Scientist: The target is a metal-sensing transcriptional repressor from Hyphomicrobium, possibly just one domain of it: MTDARHISIAKRLRRAEGHLRALVAMVENGRDCLEIAQQLHAVEAAITNAKRELIHDHISHCMDDALTKSTMSSTEAIGQMRSLAKYL

The starting binder is a nanobody, numbered sequentially along its chain: EVQLVESGGGLVQPGGSLRLSCTASGMKIFIFEIGWYRQAPGNQRELAATIVSGSPIKYADSVKGRFTISRDKNTVYLQMNSLKPEDTAVYYCHLEYTGLDGNEYSYWGQGTQVTVSS

Structure prediction before any mutation:
Amino acid sequence: MTDARHISIAKRLRRAEGHLRALVAMVENGRDCLEIAQQLHAVEAAITNAKRELIHDHISHCMDDALTKSTMSSTEAIGQMRSLAKYL
Amino acid sequence: EVQLVESGGGLVQPGGSLRLSCTASGMKIFIFEIGWYRQAPGNQRELAATIVSGSPIKYADSVKGRFTISRDKNTVYLQMNSLKPEDTAVYYCHLEYTGLDGNEYSYWGQGTQVTVSS
């Protein structure tokens, strides 16, 4: 695992968390429906971007562990990549 | 089409005060961070004060107790009291927001000069 990549992903997730928290307050206060929908769309996209970054990073690590470092068998790496692909 | 309009800089004597303002326009999306950074001649740009959504207000140690940041919707203010010669710098308004594509965007103002003459 790359510590730097996980720090970047956590930062993306923390920003989306703050955005979602503000959005919940907007809903509770009866803010405009179009405004809420646009904000929710942005939050959904931000979370999706973080998920894709995480999955892409883990696939890269599985390949490196199997092909370069020999710390994982090819069969195990393919299985993990197949399991991760379900969430794309 | 995001626009930052800064004002309030100038020349002041040590111990004096200035109030900076910055208005962000052209956007309807979530502002994650809005605040002020400064750059003295020959130095790197550094944080002065910023408001981050969901977090306590952040101040540089060098300005705590003297500067006060506040926000009213899309306008941010920096009240600078007890100004010192070392506060001389160009002060930049900085904005981070999340777009509809879920990407994070960063925008800088043109800067306003603050000069504290000794």
């Amino acid at each position: 695992m790359t510590d730097a990549r996980h720090i970047s992903i956590a930062k993306r997730l923390r920003r989306a968390e703050g955005h979602l928290r503000a959005l919940v307050a907007m809903v509770e206060n009866g803010r405009d429906c179009l405004e809420i929908a646009q904000q929710l769309h942005a939050v959904e996209a931000a979370i999706t971007n973080a998920k894709r970054e995480l999955i892409h990073d883990h696939i890269s690590h599985c390949m490196d562990d199997a092909l370069t470092k020999s710390t994982m068998s090819s069969t195990e790496a393919i299985g993990q990549m197949r399991s991760l692909a379900k969430y794309l | 089409e995001v626009q930052l309009v800064e004002s309030g800089g100038g020349l002041v004597q040590p111990g004096g005060s200035l109030r900076l303002s910055c208005t962000a326009s052209g956007m309807k999306i979530f502002i994650f961070e809005i605040g002020w950074y400064r750059q003295a001649p020959g130095n790197q740009r550094e944080l002065a004060a910023t408001i981050v959504s969901g977090s306590p207000i952040k101040y540089a140690d060098s300005v705590k107790g003297r500067f006060t940041i506040s926000r009213d919707k899309n306008t941010v203010y920096l009240q600078m009291n007890s100004l010192k010669p070392e506060d001389t710098a160009v002060y930049y308004c900085h904005l981070e927001y999340t777009g509809l594509d879920g990407n994070e965007y960063s925008y800088w103002g043109q800067g306003t000069q603050v000069t504290v003459s000794s």

How does it sit?

Colleague: All structures and binding effects here are computed, not measured. The binder lies against target helices. In CDR1, its Phe30 packs on the target's Gly18, His19 and Ala22, and its Phe32 on Arg15. In CDR3, Glu96 and Glu104 form salt bridges with Arg15, Leu100 packs on Gln38 and His41, and Asn103 and the backbone of Asp101 hydrogen-bond to Asn49.

Scientist: Take Phe30Asp/Phe32Asn/Gly102Ser. It replaces both those rings and the binder's Gly102, which grazes the target's Ala42, Ala45, Ala46 and Asn49.

Colleague: That is predicted to destabilize the complex, and no reliable pose emerges. Small polar groups probably cover the helix poorly, though the three mutations can't be separated.

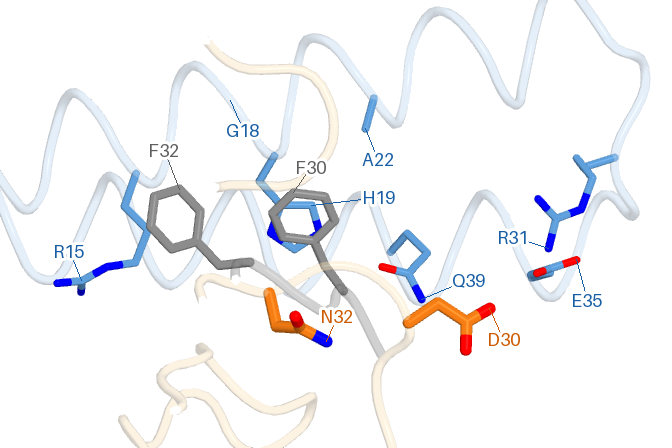
Phe30Asp and Phe32Asn near the target's Arg15, Gly18, His19 and Ala22, with old side chains gray, new ones orange and target residues blue. Only one of the repeated predictions is pictured each time, with dashes for its possible hydrogen bonds; some don't hold up in repeat predictions, and the text doesn't count them.

Scientist: What about Leu100Met/Gly102Glu/Asn103Ser, where the binder meets Gln38, His41 and Asn49?

Colleague: The variant is predicted to bind more weakly, with its placement uncertain. Glutamate may crowd the alanine patch, and serine may be too short to reach Asn49.

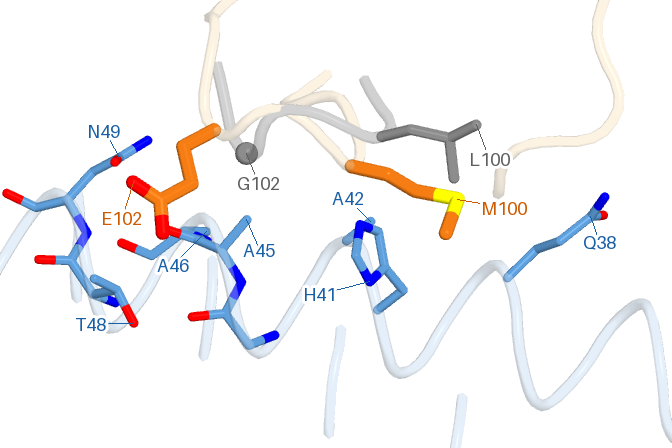
Gly102Glu and Leu100Met, overlaid on the earlier pose, near the target's Gln38, His41, Ala45 and Asn49.

Scientist: Phe30Ile/Gly99Arg/Gly102Ala changes the ring on His19 and two CDR3 glycines that brush the target's Ala42.

Colleague: The combination is predicted to be damaging. Without a trustworthy pose, I can only suggest lost aromatic packing or a less accommodating loop.

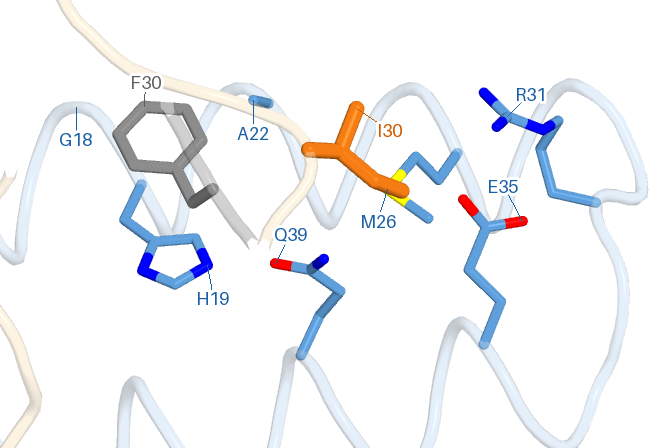
Phe30Ile, overlaid on the earlier pose, near the target's Gly18, His19 and Ala22.

Scientist: And Thr98Leu? That CDR3 threonine hardly touches the target's His19, Ala42 and Ala46.

Colleague: It is predicted to stabilize the complex and becomes the baseline. Leu98 packs on all three and on Val43, while the binder's Phe32 now rests on Gly18, His19 and Ala22. A nonpolar side chain likely suits this largely hydrophobic patch better than a hydroxyl does.

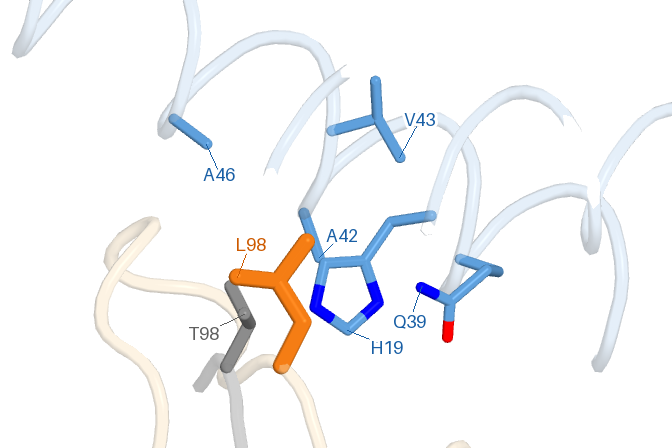
Thr98Leu beside the target's His19, Ala42, Val43 and Ala46.

Scientist: Val52Ala is in CDR2, where the valine has no lasting target contact.

Colleague: The modelled interface deteriorates. Ala52 makes no steady contact either. The binder's Asn103 hydrogen-bonds to Asn49, but Phe32 leaves Gly18 and Ala22, and Glu104 loses a hydrogen bond to His19. The effect seems indirect, so it may depend on the surrounding residues.

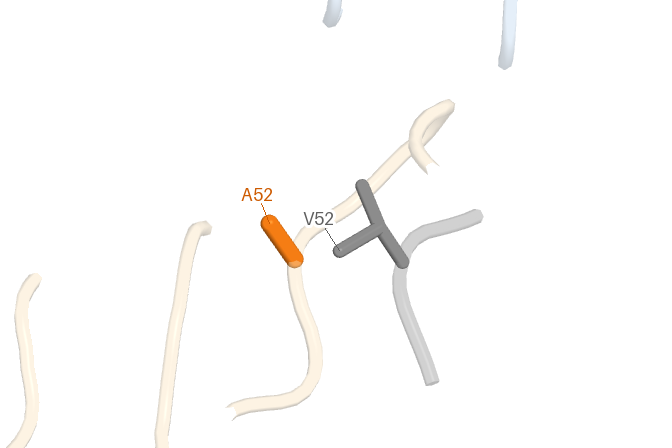
Val52Ala, with no target residue close enough to be drawn.

Scientist: What does Gly102Tyr do? The baseline glycine just skims the alanines and Asn49.

Colleague: It is predicted to weaken binding. Tyr102 packs on the target's His41 and Ala42, but the pose shifts. The binder's Ile29 gains a backbone hydrogen bond to Gln39 and Phe30 packs on His19, while Phe32 trades its helix patch for Arg15. There is probably too little room for a ring without moving the binder.

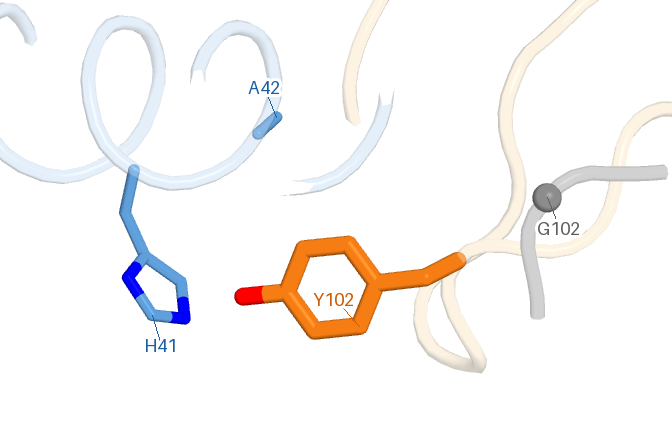
Gly102Tyr beside the target's His41 and Ala42, with the old binder overlaid on the new pose.

Scientist: Consider Ile29Pro/Leu100His/Gly102Leu. The binder's Ile29 grazes Gln39, Leu100 lies on Gln38 and His41, and Gly102 faces the alanines.

Colleague: This is predicted to destabilize the complex severely, leaving no dependable pose. Bulk at 102 is again a suspect, but proline could also distort CDR1, and histidine is a more polar substitute for leucine.

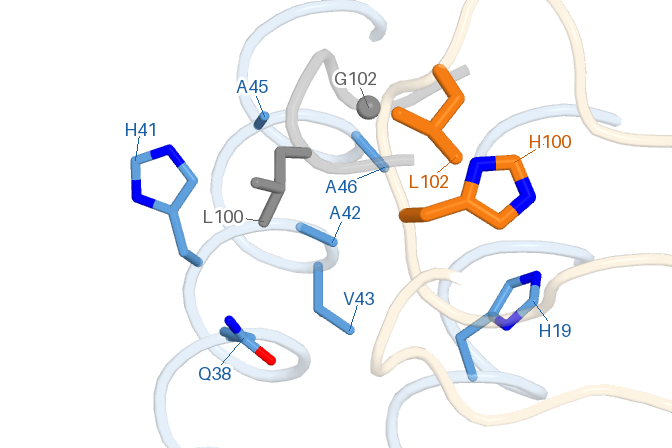
Leu100His and Gly102Leu, overlaid on the earlier pose, near the target's Gln38, His41, Ala42 and Ala45.

Scientist: Phe32Arg/Leu98Asp/Asp101Arg alters both residues packed around His19 in Leu98's patch and Phe32's, plus the one whose backbone bonds to Asn49.

Colleague: The variant is predicted to bind far more weakly and has no convincing placement. Plausibly, burying aspartate against Ala42 and Val43 is costly, and the binder's Arg32 repels the target's Arg15.

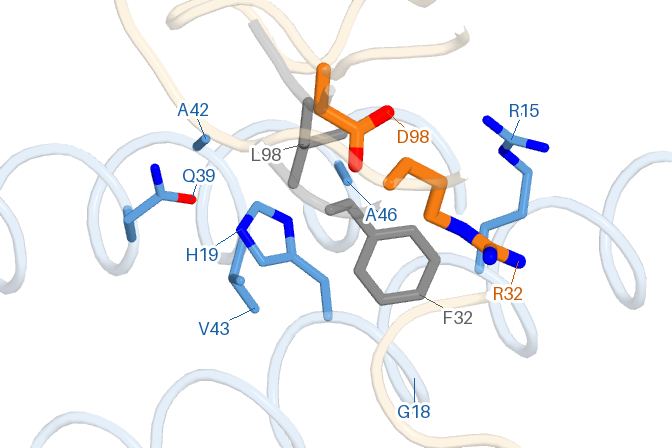
Leu98Asp and Phe32Arg near the target's Arg15, His19, Ala42 and Val43.

Scientist: And Phe32Arg/Gly54Leu/Leu98Val? Besides those two packing residues, it changes a CDR2 glycine that brushes the target's Arg21 and Ala22.

Colleague: The modelled interface deteriorates sharply, with no settled pose. Arg32 is common to this variant and the previous one, which casts suspicion on it without isolating it.

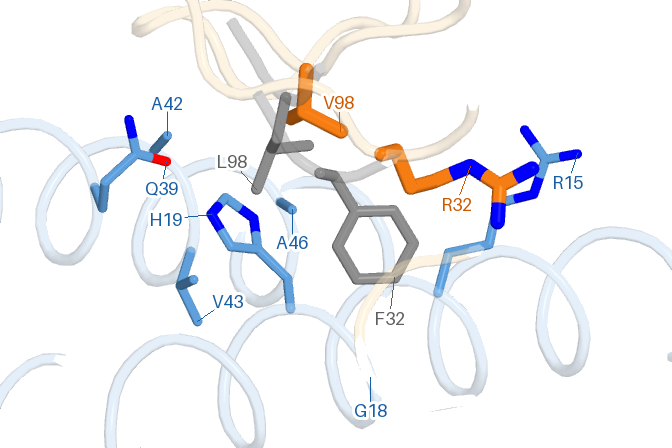
Leu98Val and Phe32Arg near the target's Arg15, His19, Val43 and Ala46.

Scientist: In Ile29Gln/Tyr97Gly/Asp101Asn, the old residues respectively graze Gln39, graze His19 and bond to Asn49 through the backbone.

Colleague: Together they are predicted to be damaging. Asn101 keeps the backbone bond, Gly97 still skims His19, and Gln29 has no steady contact. Such small differences explain little, though glycine might loosen CDR3.

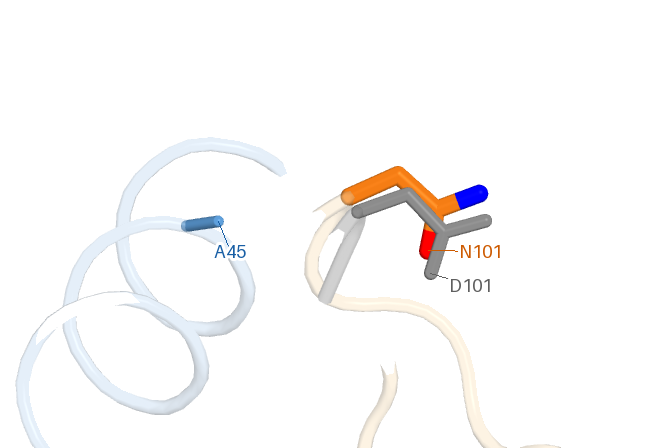
Asp101Asn beside the target's Ala45.

Scientist: How does Ser55Gly fare? That CDR2 serine only just reaches the target's Arg21.

Colleague: It is predicted to destabilize the complex. The light contact disappears, and the binder's Phe32 comes off Gly18 and Ala22. A more flexible CDR2 may support the neighbouring loop less well.

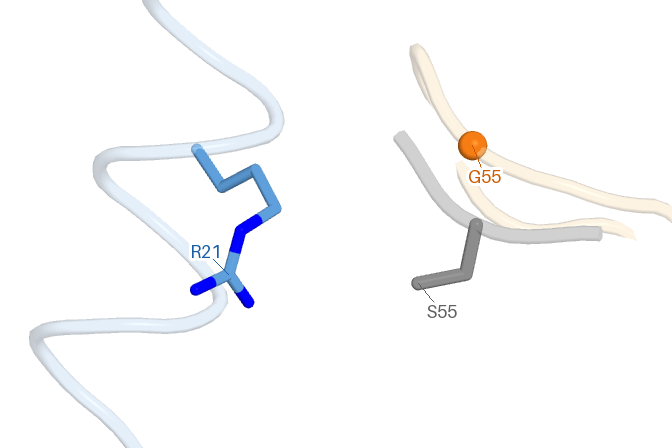
Ser55Gly beside the target's Arg21.

Scientist: Phe32Gly removes the ring that lies on Gly18, His19 and Ala22.

Colleague: Weaker binding is predicted. Gly32 scarcely touches His19. The binder's Ile31 picks up packing on the target's Ala22 and Met26, but that apparently cannot replace the ring's broad surface.

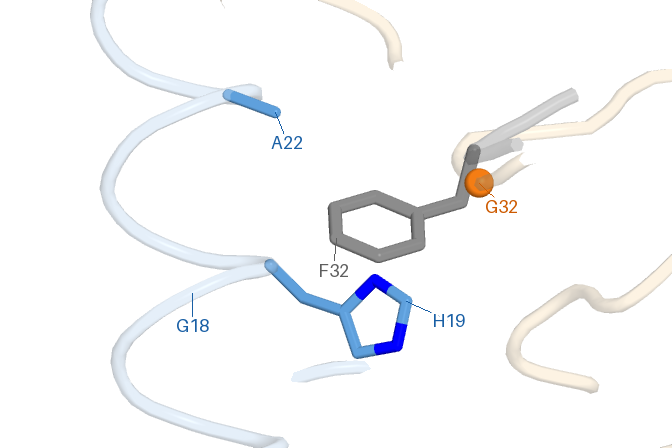
Phe32Gly beside the target's Gly18, His19 and Ala22.

Scientist: What about Ile29Thr, at the light contact with Gln39?

Colleague: It is predicted to be tolerated, with essentially no change, so the baseline stays. Thr29 grazes Gln39 too, suggesting that either branched side chain serves in this pose.

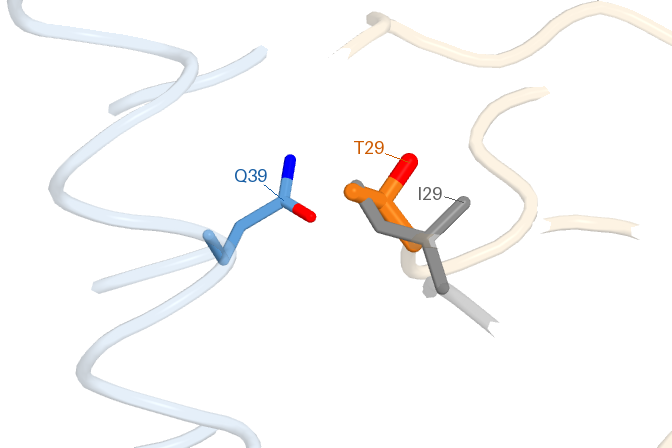
Ile29Thr beside the target's Gln39.

Scientist: Take Lys28Ile/Phe32Tyr/Gly99Lys. The binder's Lys28 has no steady contact, Phe32 covers Gly18, His19 and Ala22, and Gly99 brushes Ala42.

Colleague: This variant is predicted to bind more tightly and becomes the baseline. Tyr32 packs on Arg15, Ile28 stays clear of the target, and Lys99 only brushes Ala42. The binder's Ile29 now packs on Gln39 and Ala42 and forms a backbone hydrogen bond to Gln39, while Leu98 loses His19, Val43 and Ala46. An aromatic ring suits arginine's flat, charged group, but no single mutation can take the credit.

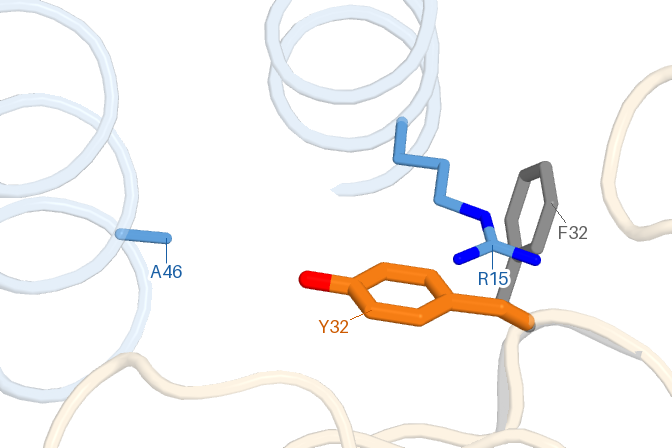
Phe32Tyr near the target's Arg15 and Ala46, with the old binder overlaid on the new pose.

Scientist: And Phe30Tyr/Glu33Ser/Leu100Asn? In this baseline, Phe30 packs on His19 and Ala22, Glu33 forms a salt bridge with Arg15, and Leu100 sits on Gln38 and His41.

Colleague: The modelled interface deteriorates. Tyr30 keeps only His19, Ser33 hardly reaches Arg15, and Asn100 merely skims His41, Ala42 and Ala45. The lost charge pair and the thinner packing could both contribute.

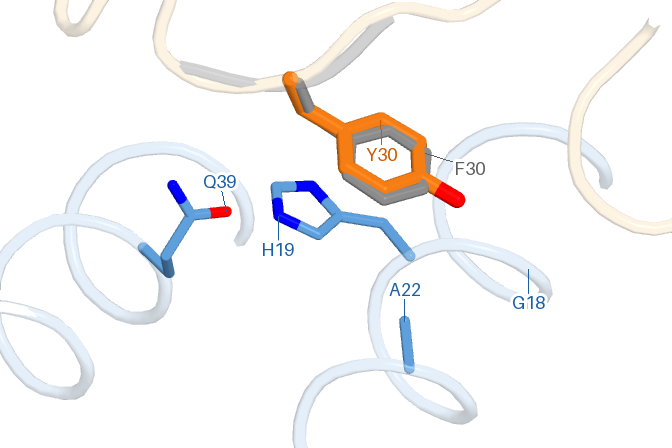
Phe30Tyr near the target's Gly18, His19, Ala22 and Gln39.

Scientist: What about Val52Ala/Tyr97Phe/Leu98Val? Neither Val52 nor Tyr97 holds a target contact now, and Leu98 packs on Ala42.

Colleague: The set is predicted to be advantageous and is carried forward. Ala52 and Phe97 make no steady contact, and Val98 just grazes His19, so the contacts don't explain the gain. Val52Ala and Leu98Val both appeared in variants that fared worse, which suggests that context matters.

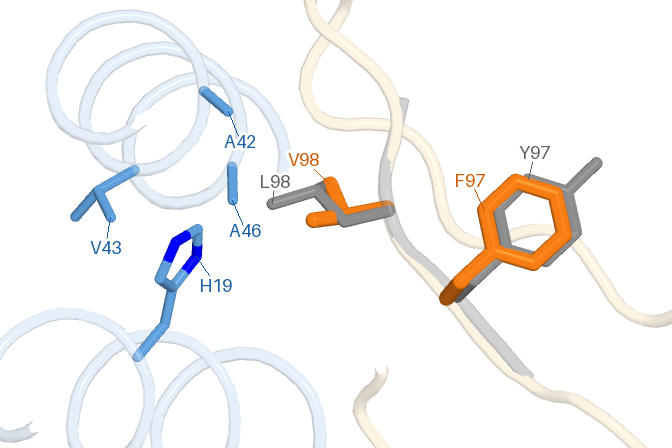
Leu98Val and Tyr97Phe near the target's His19, Ala42, Val43 and Ala46.

Scientist: Which design comes out best overall?

Colleague: That last variant, which carries Lys28Ile/Phe32Tyr/Val52Ala/Tyr97Phe/Thr98Val/Gly99Lys relative to the start. It is predicted to bind far more tightly than the starting design, with moderate confidence in its interface. Its sequence is: EVQLVESGGGLVQPGGSLRLSCTASGMIIFIYEIGWYRQAPGNQRELAATIASGSPIKYADSVKGRFTISRDKNTVYLQMNSLKPEDTAVYYCHLEFVKLDGNEYSYWGQGTQVTVSS

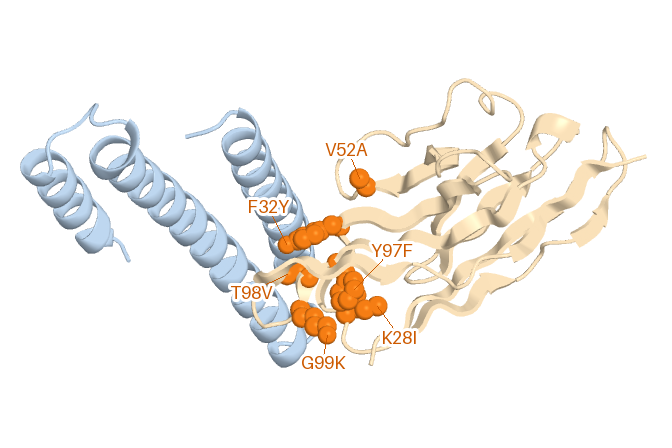
The final complex, with the target pale blue, the binder pale orange and side chains that differ from the start as orange spheres.

Scientist: So what does this target want from a binder?

Colleague: The predictions favor acidic side chains around the target's Arg15, supplied by the binder's Glu33, Glu96 and Glu104, with an aromatic ring at 32. They favor nonpolar packing from Phe30 on His19 and Ala22, Leu100 on Gln38 and His41, and Ile29 on Gln39 and Ala42, along with leucine or valine at 98. Hydrogen bonds hold the Ile29 backbone to Gln39, and Asn103 and the backbones of Asp101 and Gly102 to Asn49.

Position 102 looks best left as glycine, since every variant replacing it fares worse, although only tyrosine appears alone. The predictions also disfavor glycine at 32 or 55 and, on the weaker evidence of combined mutations, arginine at 32, aspartate at 98 and polar replacements for Phe30 or Leu100.